The target is actin-related protein 2/3 complex subunit 5 from Pneumocystis.

Target sequence: MSFRQKQIDIYNNDRLKKEDLFEKEKRLPDEIREDISKRTPILLGMILQGKAVEALIQALINPPYGDVDDAKKRHMDTIFELLSSIKPNEIPNVIKTLNTEQQDVLMKYLYKGFTDPKSYNPAILLNWHEKLVKTAGYGCIVRSALTDMRTV

Starting minibinder sequence: NIEDLLEILLDAALKIKEKLDDDDDDEEDREVFKKLMKALEHLLFVFGRILDNPDLFPEYFGPDDRKNYKRFKKRLKSFQKKFKKLQRR

Backbone model:
Amino acid sequence: MSFRQKQIDIYNNDRLKKEDLFEKEKRLPDEIREDISKRTPILLGMILQGKAVEALIQALINPPYGDVDDAKKRHMDTIFELLSSIKPNEIPNVIKTLNTEQQDVLMKYLYKGFTDPKSYNPAILLNWHEKLVKTAGYGCIVRSALTDMRTV
Amino acid sequence: NIEDLLEILLDAALKIKEKLDDDDDDEEDREVFKKLMKALEHLLFVFGRILDNPDLFPEYFGPDDRKNYKRFKKRLKSFQKKFKKLQRR
Repeated sequence: MSFRQKQIDIYNNDRLKKEDLFEKEKRLPDEIREDISKRTPILLGMILQGKAVEALIQALINPPYGDVDDAKKRHMDTIFELLSSIKPNEIPNVIKTLNTEQQDVLMKYLYKGFTDPKSYNPAILLNWHEKLVKTAGYGCIVRSALTDMRTV
Repeated sequence: NIEDLLEILLDAALKIKEKLDDDDDDEEDREVFKKLMKALEHLLFVFGRILDNPDLFPEYFGPDDRKNYKRFKKRLKSFQKKFKKLQRR
């Protein structure tokens, strides 16, 4: 087992922000659906323009939380297309440009993708996961999988 | 949740290991297995640290923390046993 002993600060506490960061979840479902419907063609078009990294950053902002399964699926497909379009050697640099919230949202999407390996190639997701843990640490896992209860 | 994710990833690792033991493996399957085992290692470490410090994660254990703690600890041991078997081959 070749392992890297990482300085892990799972006690780095983002709990001070949970109540302050409580997004309203007050958008009506149709507002969320409209937002995703408008963003999807823009984000996919950005891939063709060579702007996949910028598109991924935008896609990780204000994801479709709430009871909107159709919008969630549509956005998950968009996220995966973006992840697939970014060259593996650029992934560490992309992750470093993400803020903490965007890193946590990315982790949520990686975990969602693992639940459907027929739709989302695990090899791509695992490569992103490895690089994300290396850069963001185990605190990202704790926040995205445990303490932030919102689902994408 | 982390339990569901561990279950999904462990099942995937077992299936890939069966392919690797049959003469139908390829380089991609070997690389996927390697990265999957690394992801499992990270998740198991996090799960273990959470159980070592239950007071720091009240959202995870819910309102009946002591029943959840015993259940999660039992689940972790089961996951660790499966992971150890996968490492031996």

All structures and binding outcomes described here are computed, not measured.

Round 1. What do the binder mutations L5E and K38I do to the starting design, our first reference?

Prediction: The variant ranks far worse and cannot be placed reliably on the target. In the reference, L5 in binder helix 1 rests against target Y111 and F114, while K38 in helix 2 forms a salt bridge with target E130. Putting a charge beside aromatic rings and removing a charge pair could both be costly.

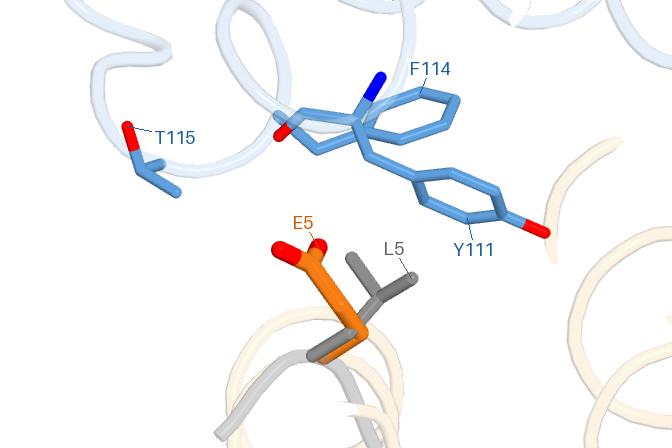
L5E beside target Y111, F114 and T115, with the old side chain gray, the new one orange and target residues blue. Only one of the repeated predictions is pictured each time, with dashes for its possible hydrogen bonds; only those that persist from model to model count as bonds in the text.

Round 2. How does the binder fare with H42I and Y60M?

Prediction: It ranks worse. In helix 2, I42 still touches target V133 and Y138 but cannot make the histidine's hydrogen bond to Y138. In the binder's loop, M60 loses the tyrosine's contact with target L146. Either loss may contribute.

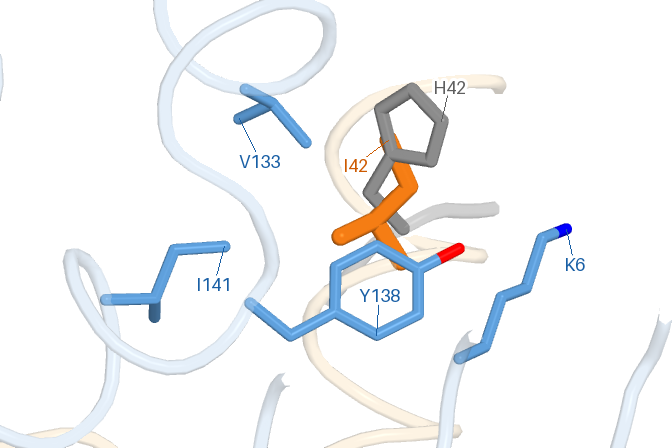
H42I near target V133, Y138 and I141.

Round 3. What follows from K35W together with E59Q?

Prediction: This is a far poorer predicted binder, with no dependable placement. K35 in helix 2 lies against target L126 and pairs with target E130, and the loop's E59 touches target K18. Lysine offers a greasy stem and a positive tip, a combination tryptophan lacks, though the two mutations cannot be judged separately.

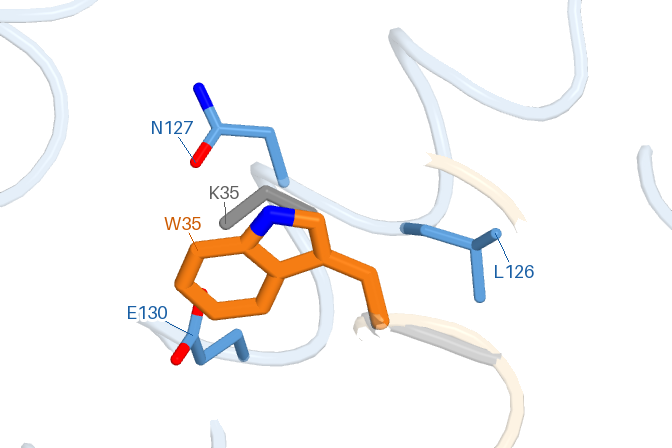
K35W overlaid on the earlier pose, with target L126, N127 and E130.

Round 4. What happens with I8A and L43A?

Prediction: The pair ranks far worse, and its position on the target is uncertain. Binder I8 in helix 1 normally meets target T115, and L43 in helix 2 meets target Y111. Alanines are probably too short to preserve that packing.

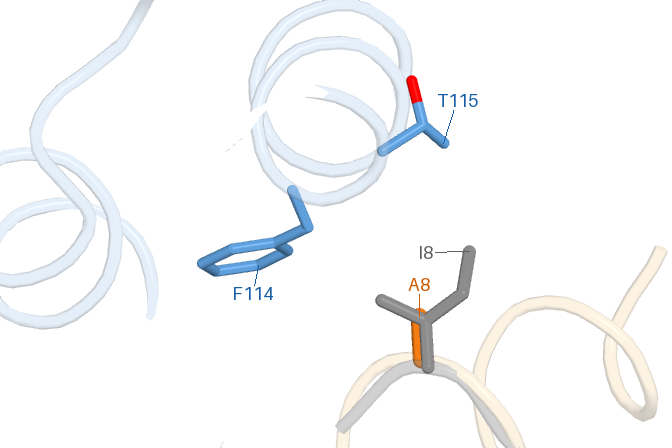
I8A overlaid on the earlier pose, with target F114 and T115.

Round 5. How do H42D and F57L compare with the reference?

Prediction: The design ranks better and becomes the reference, carrying both mutations forward. D42 gives up target V133 but keeps a hydrogen bond to target Y138, whose hydroxyl suits a carboxylate partner. In the loop, L57 loses the phenylalanine's contact with target V142. The binder shifts, bringing its F47 onto target L146 and its K35 onto target N127, while its K38 parts from target E130. Neither mutation can be credited alone.

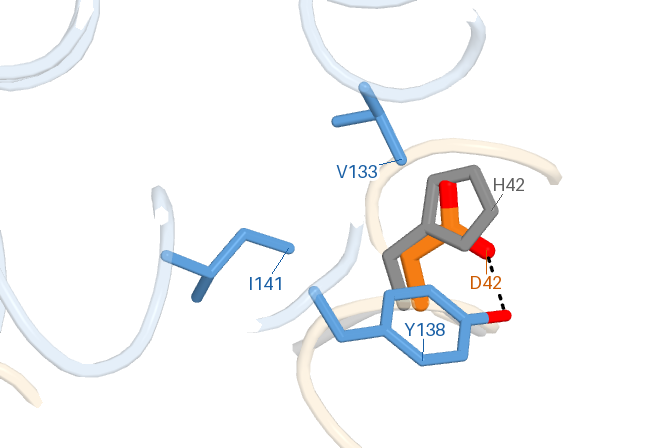
H42D with target V133, Y138 and I141, the old binder overlaid on the new pose.

Round 6. What is the effect of A39N?

Prediction: It ranks far worse, yielding no trustworthy model of the complex. A39 in helix 2 only grazes target L126 and H129. Asparagine may be too large for that space, or its amide may lack hydrogen-bond partners there.

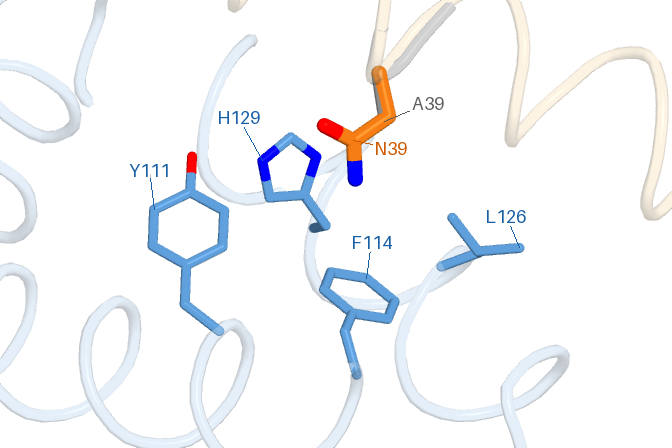
A39N overlaid on the earlier pose, with target Y111, F114, L126 and H129.

Round 7. Where does I8R leave the design?

Prediction: It is a much poorer predicted binder. R8 touches target T115 just as isoleucine does, and the shifted binder even gains contacts, including a hydrogen bond from its Y60 to the backbone of target T147. The contacts do not explain the drop, although partly burying a charge might.

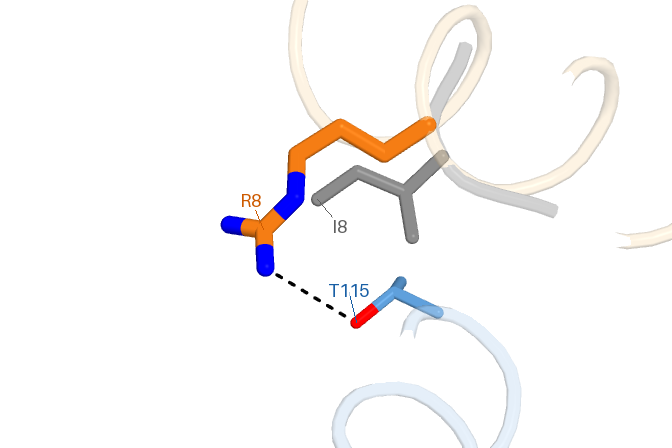
I8R with target T115, the old binder overlaid on the new pose.

Round 8. What comes of combining L5S and V32I?

Prediction: The combination ranks worse. The binder moves, and S5 hydrogen-bonds to the backbone of target Y111 in place of leucine's packing against target Y111 and F114. Position 32 in helix 2 keeps its contact with target A123, so lost hydrophobic packing at position 5 seems the likelier cause.

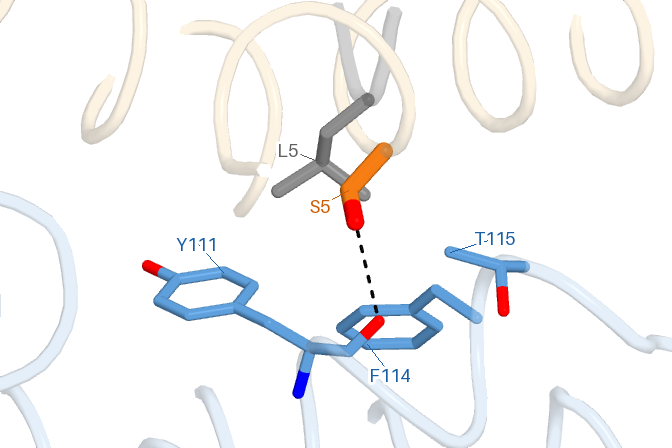
L5S beside target Y111, F114 and T115.

Round 9. How does the design respond to D55G and Y60L?

Prediction: Its rank is essentially unchanged, and the reference stays. Loop position 55 has no lasting contact with the target in either form. Despite a shift in pose, L60 meets target L146 as the tyrosine does, suggesting that this contact needs no aromatic ring.

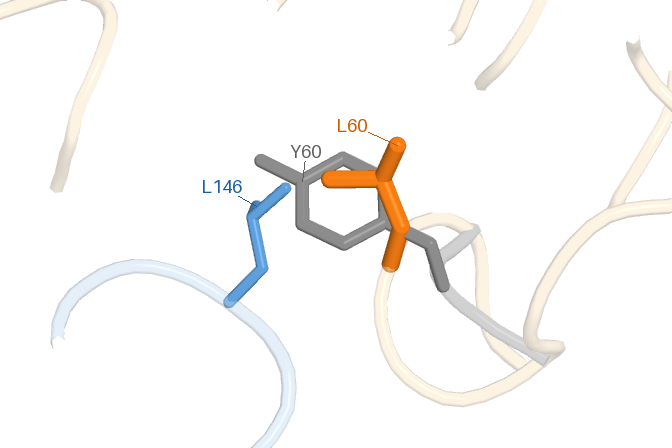
Y60L beside target L146.

Round 10. What do L9N and D42E do?

Prediction: They rank far worse, leaving the binding arrangement unresolved. L9 in helix 1 lies against target F114, a ring that a polar amide would probably cover poorly. E42 keeps the aspartate's charge, but its extra length may upset the hydrogen bond to target Y138.

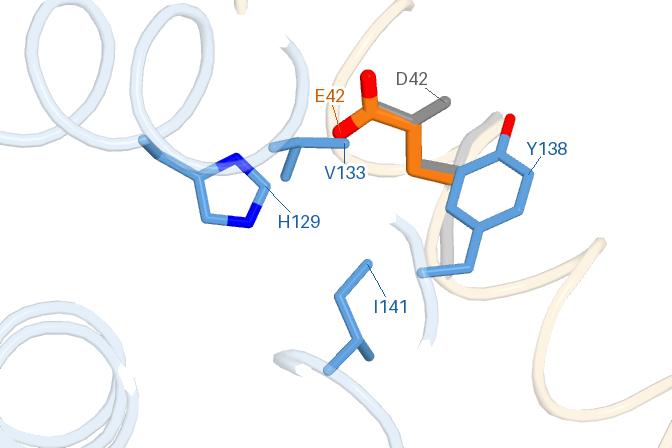
D42E overlaid on the earlier pose, with target H129, V133, Y138 and I141.

Round 11. How does V46Y fare?

Prediction: The result is a far poorer predicted binder with no reliable pose. V46 in helix 2 nestles against target Y138 and I141, where a large ring probably cannot fit.

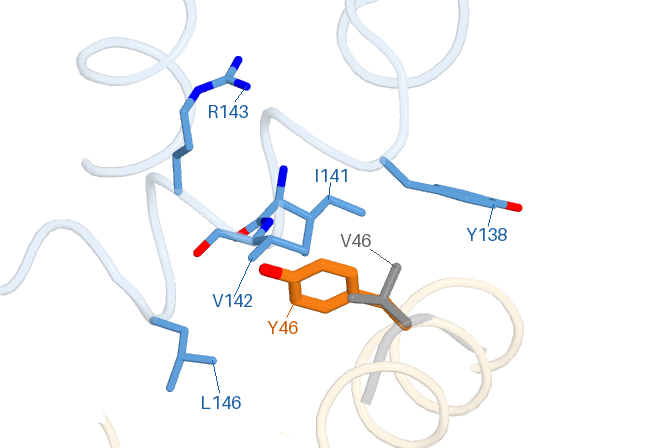
V46Y overlaid on the earlier pose, with target Y138, I141, V142 and L146.

Round 12. What happens when L36Y accompanies Y60H?

Prediction: This variant ranks better, so both mutations enter the reference. In helix 2, Y36 keeps leucine's contact with target L126 and also reaches target P122, while H60 lets go of target L146. As the binder resettles, its F61 takes up L146 and its I50 meets target V142. Broader hydrophobic coverage may help, but this round does not isolate either mutation.

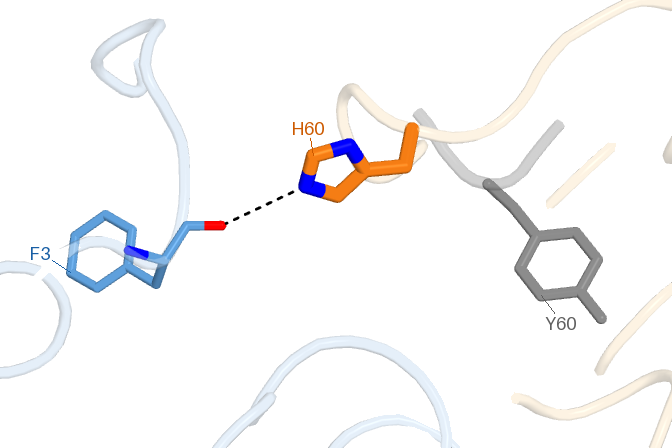
Y60H with target F3, the old binder overlaid on the new pose.

Round 13. Where do L43K and F45W rank?

Prediction: They rank far worse, and no convincing complex emerges. Both sit in helix 2, where L43 touches target Y111 and F45 touches target Y138. Lysine would bring charge into a hydrophobic patch, and tryptophan may crowd its neighbors.

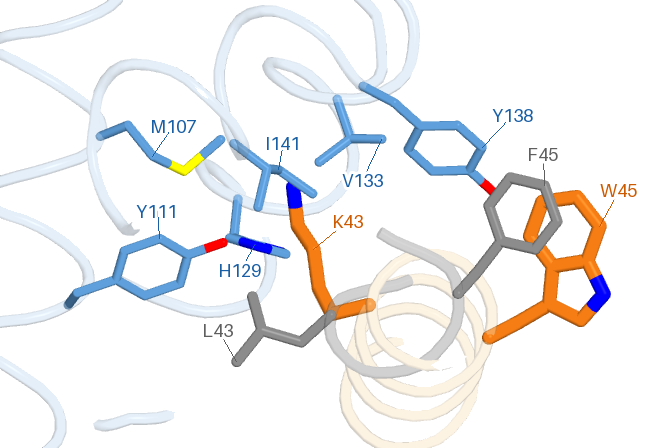
L43K and F45W overlaid on the earlier pose, with target Y111, V133, Y138 and I141.

Round 14. What is the outcome of I2F with V46L?

Prediction: The design is a much poorer predicted binder whose placement is in doubt. In the reference, I2 in helix 1 contacts target L146, and V46 contacts target Y138 and I141. Both replacements remain hydrophobic, so size or shape at one or both sites is the likely difficulty.

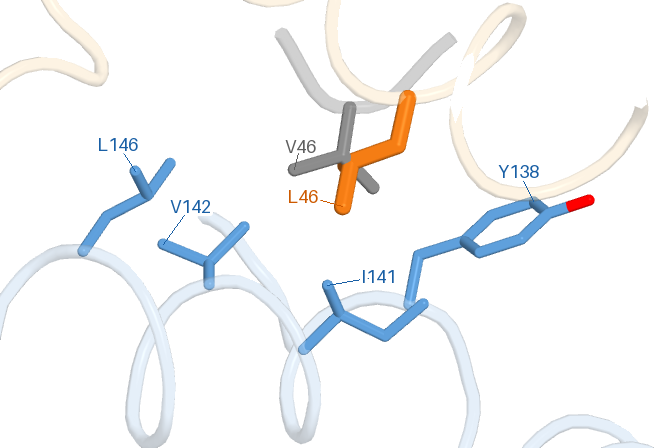
V46L near target Y138, I141, V142 and L146.

Round 15. What does K35Y do on its own?

Prediction: It ranks far worse. Y35 touches target L126, N127 and E130 and hydrogen-bonds to N127, but the salt bridge to E130 is gone. The pose also shifts, taking binder F61 off target L146. The new contacts apparently cannot replace the charge pair, a reading that also fits K35W.

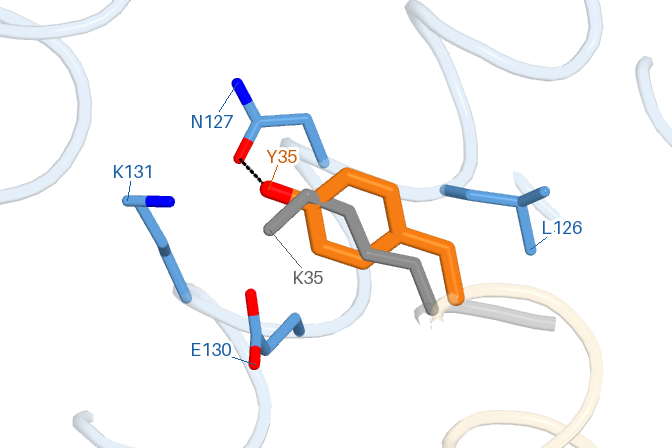
K35Y beside target L126, N127, E130 and K131.

Round 16. How do L43F and E59H affect the design?

Prediction: Together they rank far worse. F43 reaches beyond target Y111 to I141 and A145, but the binder shifts and its L5 loses Y111. Loop position 59 makes no stable target contact before or after, which points tentatively to the bulkier ring at 43.

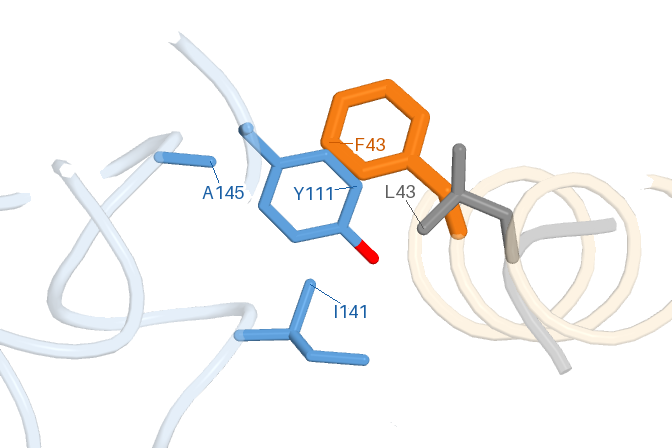
L43F beside target Y111, I141 and A145.

Round 17. What follows from Y36F?

Prediction: Removing the hydroxyl gives a far poorer predicted binder. F36 keeps target L126 but trades target P122 for F114. In the altered pose, binder L5 leaves target Y111 and binder F61 leaves target L146. The hydroxyl may help orient the ring, although no hydrogen bond from it to the target is seen.

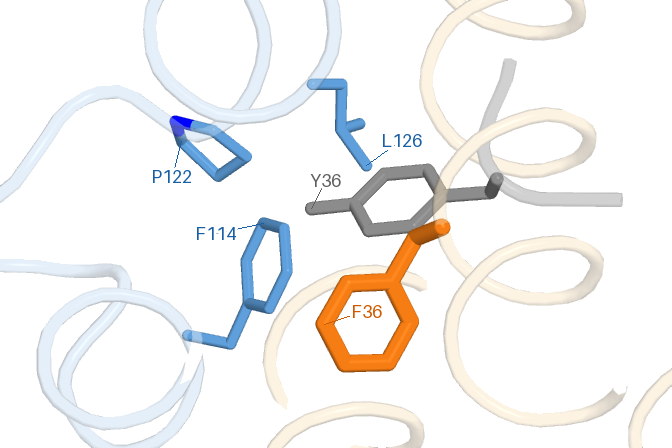
Y36F near target F114, P122 and L126.

Round 18. How does L5I compare with the reference?

Prediction: It is a better predicted binder and becomes the reference. I5 retains target Y111 and adds target A145, and the pose adjusts so that the backbones of binder I2 and target A145 form a hydrogen bond. Unlike glutamate or serine, isoleucine keeps the site hydrophobic, and its branching may seat helix 1 more snugly than leucine's.

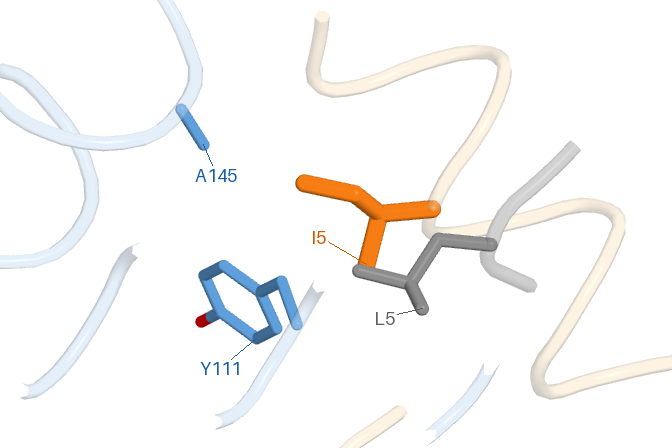
L5I beside target Y111 and A145.

The best design overall comes from round 18 and carries L5I, L36Y, H42D, F57L and Y60H. It ranks far better than the start, and its interface is modelled with confidence.

Final sequence: NIEDILEILLDAALKIKEKLDDDDDDEEDREVFKKYMKALEDLLFVFGRILDNPDLLPEHFGPDDRKNYKRFKKRLKSFQKKFKKLQRR

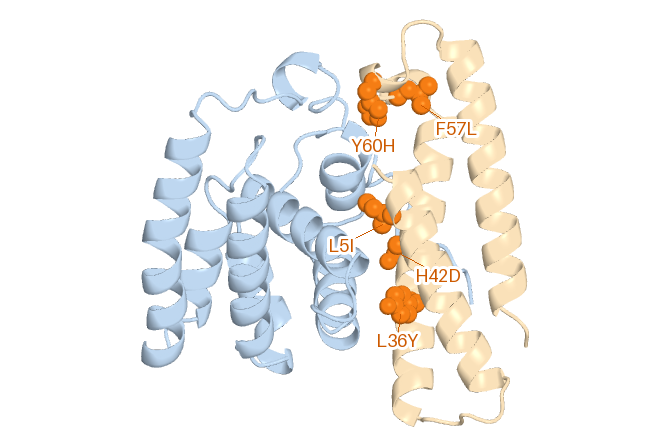
The final complex, with the target pale blue, the binder pale orange and side chains that differ from the start as orange spheres.

Against this target, the predictions favor closely fitted hydrophobic side chains along two binder helices. On helix 1, I5 covers target Y111 and A145, I8 and L9 cover the patch around target F114 and T115, and I2 meets target L146 while bonding to the A145 backbone. On helix 2, L43, F45, V46 and I50 spread across target Y111, Y138, I141, V142 and L146. Position 39 is favored as a small alanine, and position 36 as a tyrosine against target L126.

The favored polar contacts are a salt bridge from binder K35 to target E130 and a hydrogen bond from binder D42 to target Y138. The binder's loop seems more tolerant at positions 55, 57 and 60, although these change only alongside other mutations. In the final model, its H60 touches target M149 and its F61 touches target L146.

The predictions argue against arginine at binder position 8, asparagine at 39, tyrosine at 46, an aromatic ring in place of K35, and removing the Y36 hydroxyl. Paired mutations also suggest avoiding polar or charged residues at 5, 9 and 43, trimming 8 and 43 to alanine, and adding bulk at 2, 43, 45 or 46. Extra contacts alone are a poor guide, since several variants gain them and still rank far worse.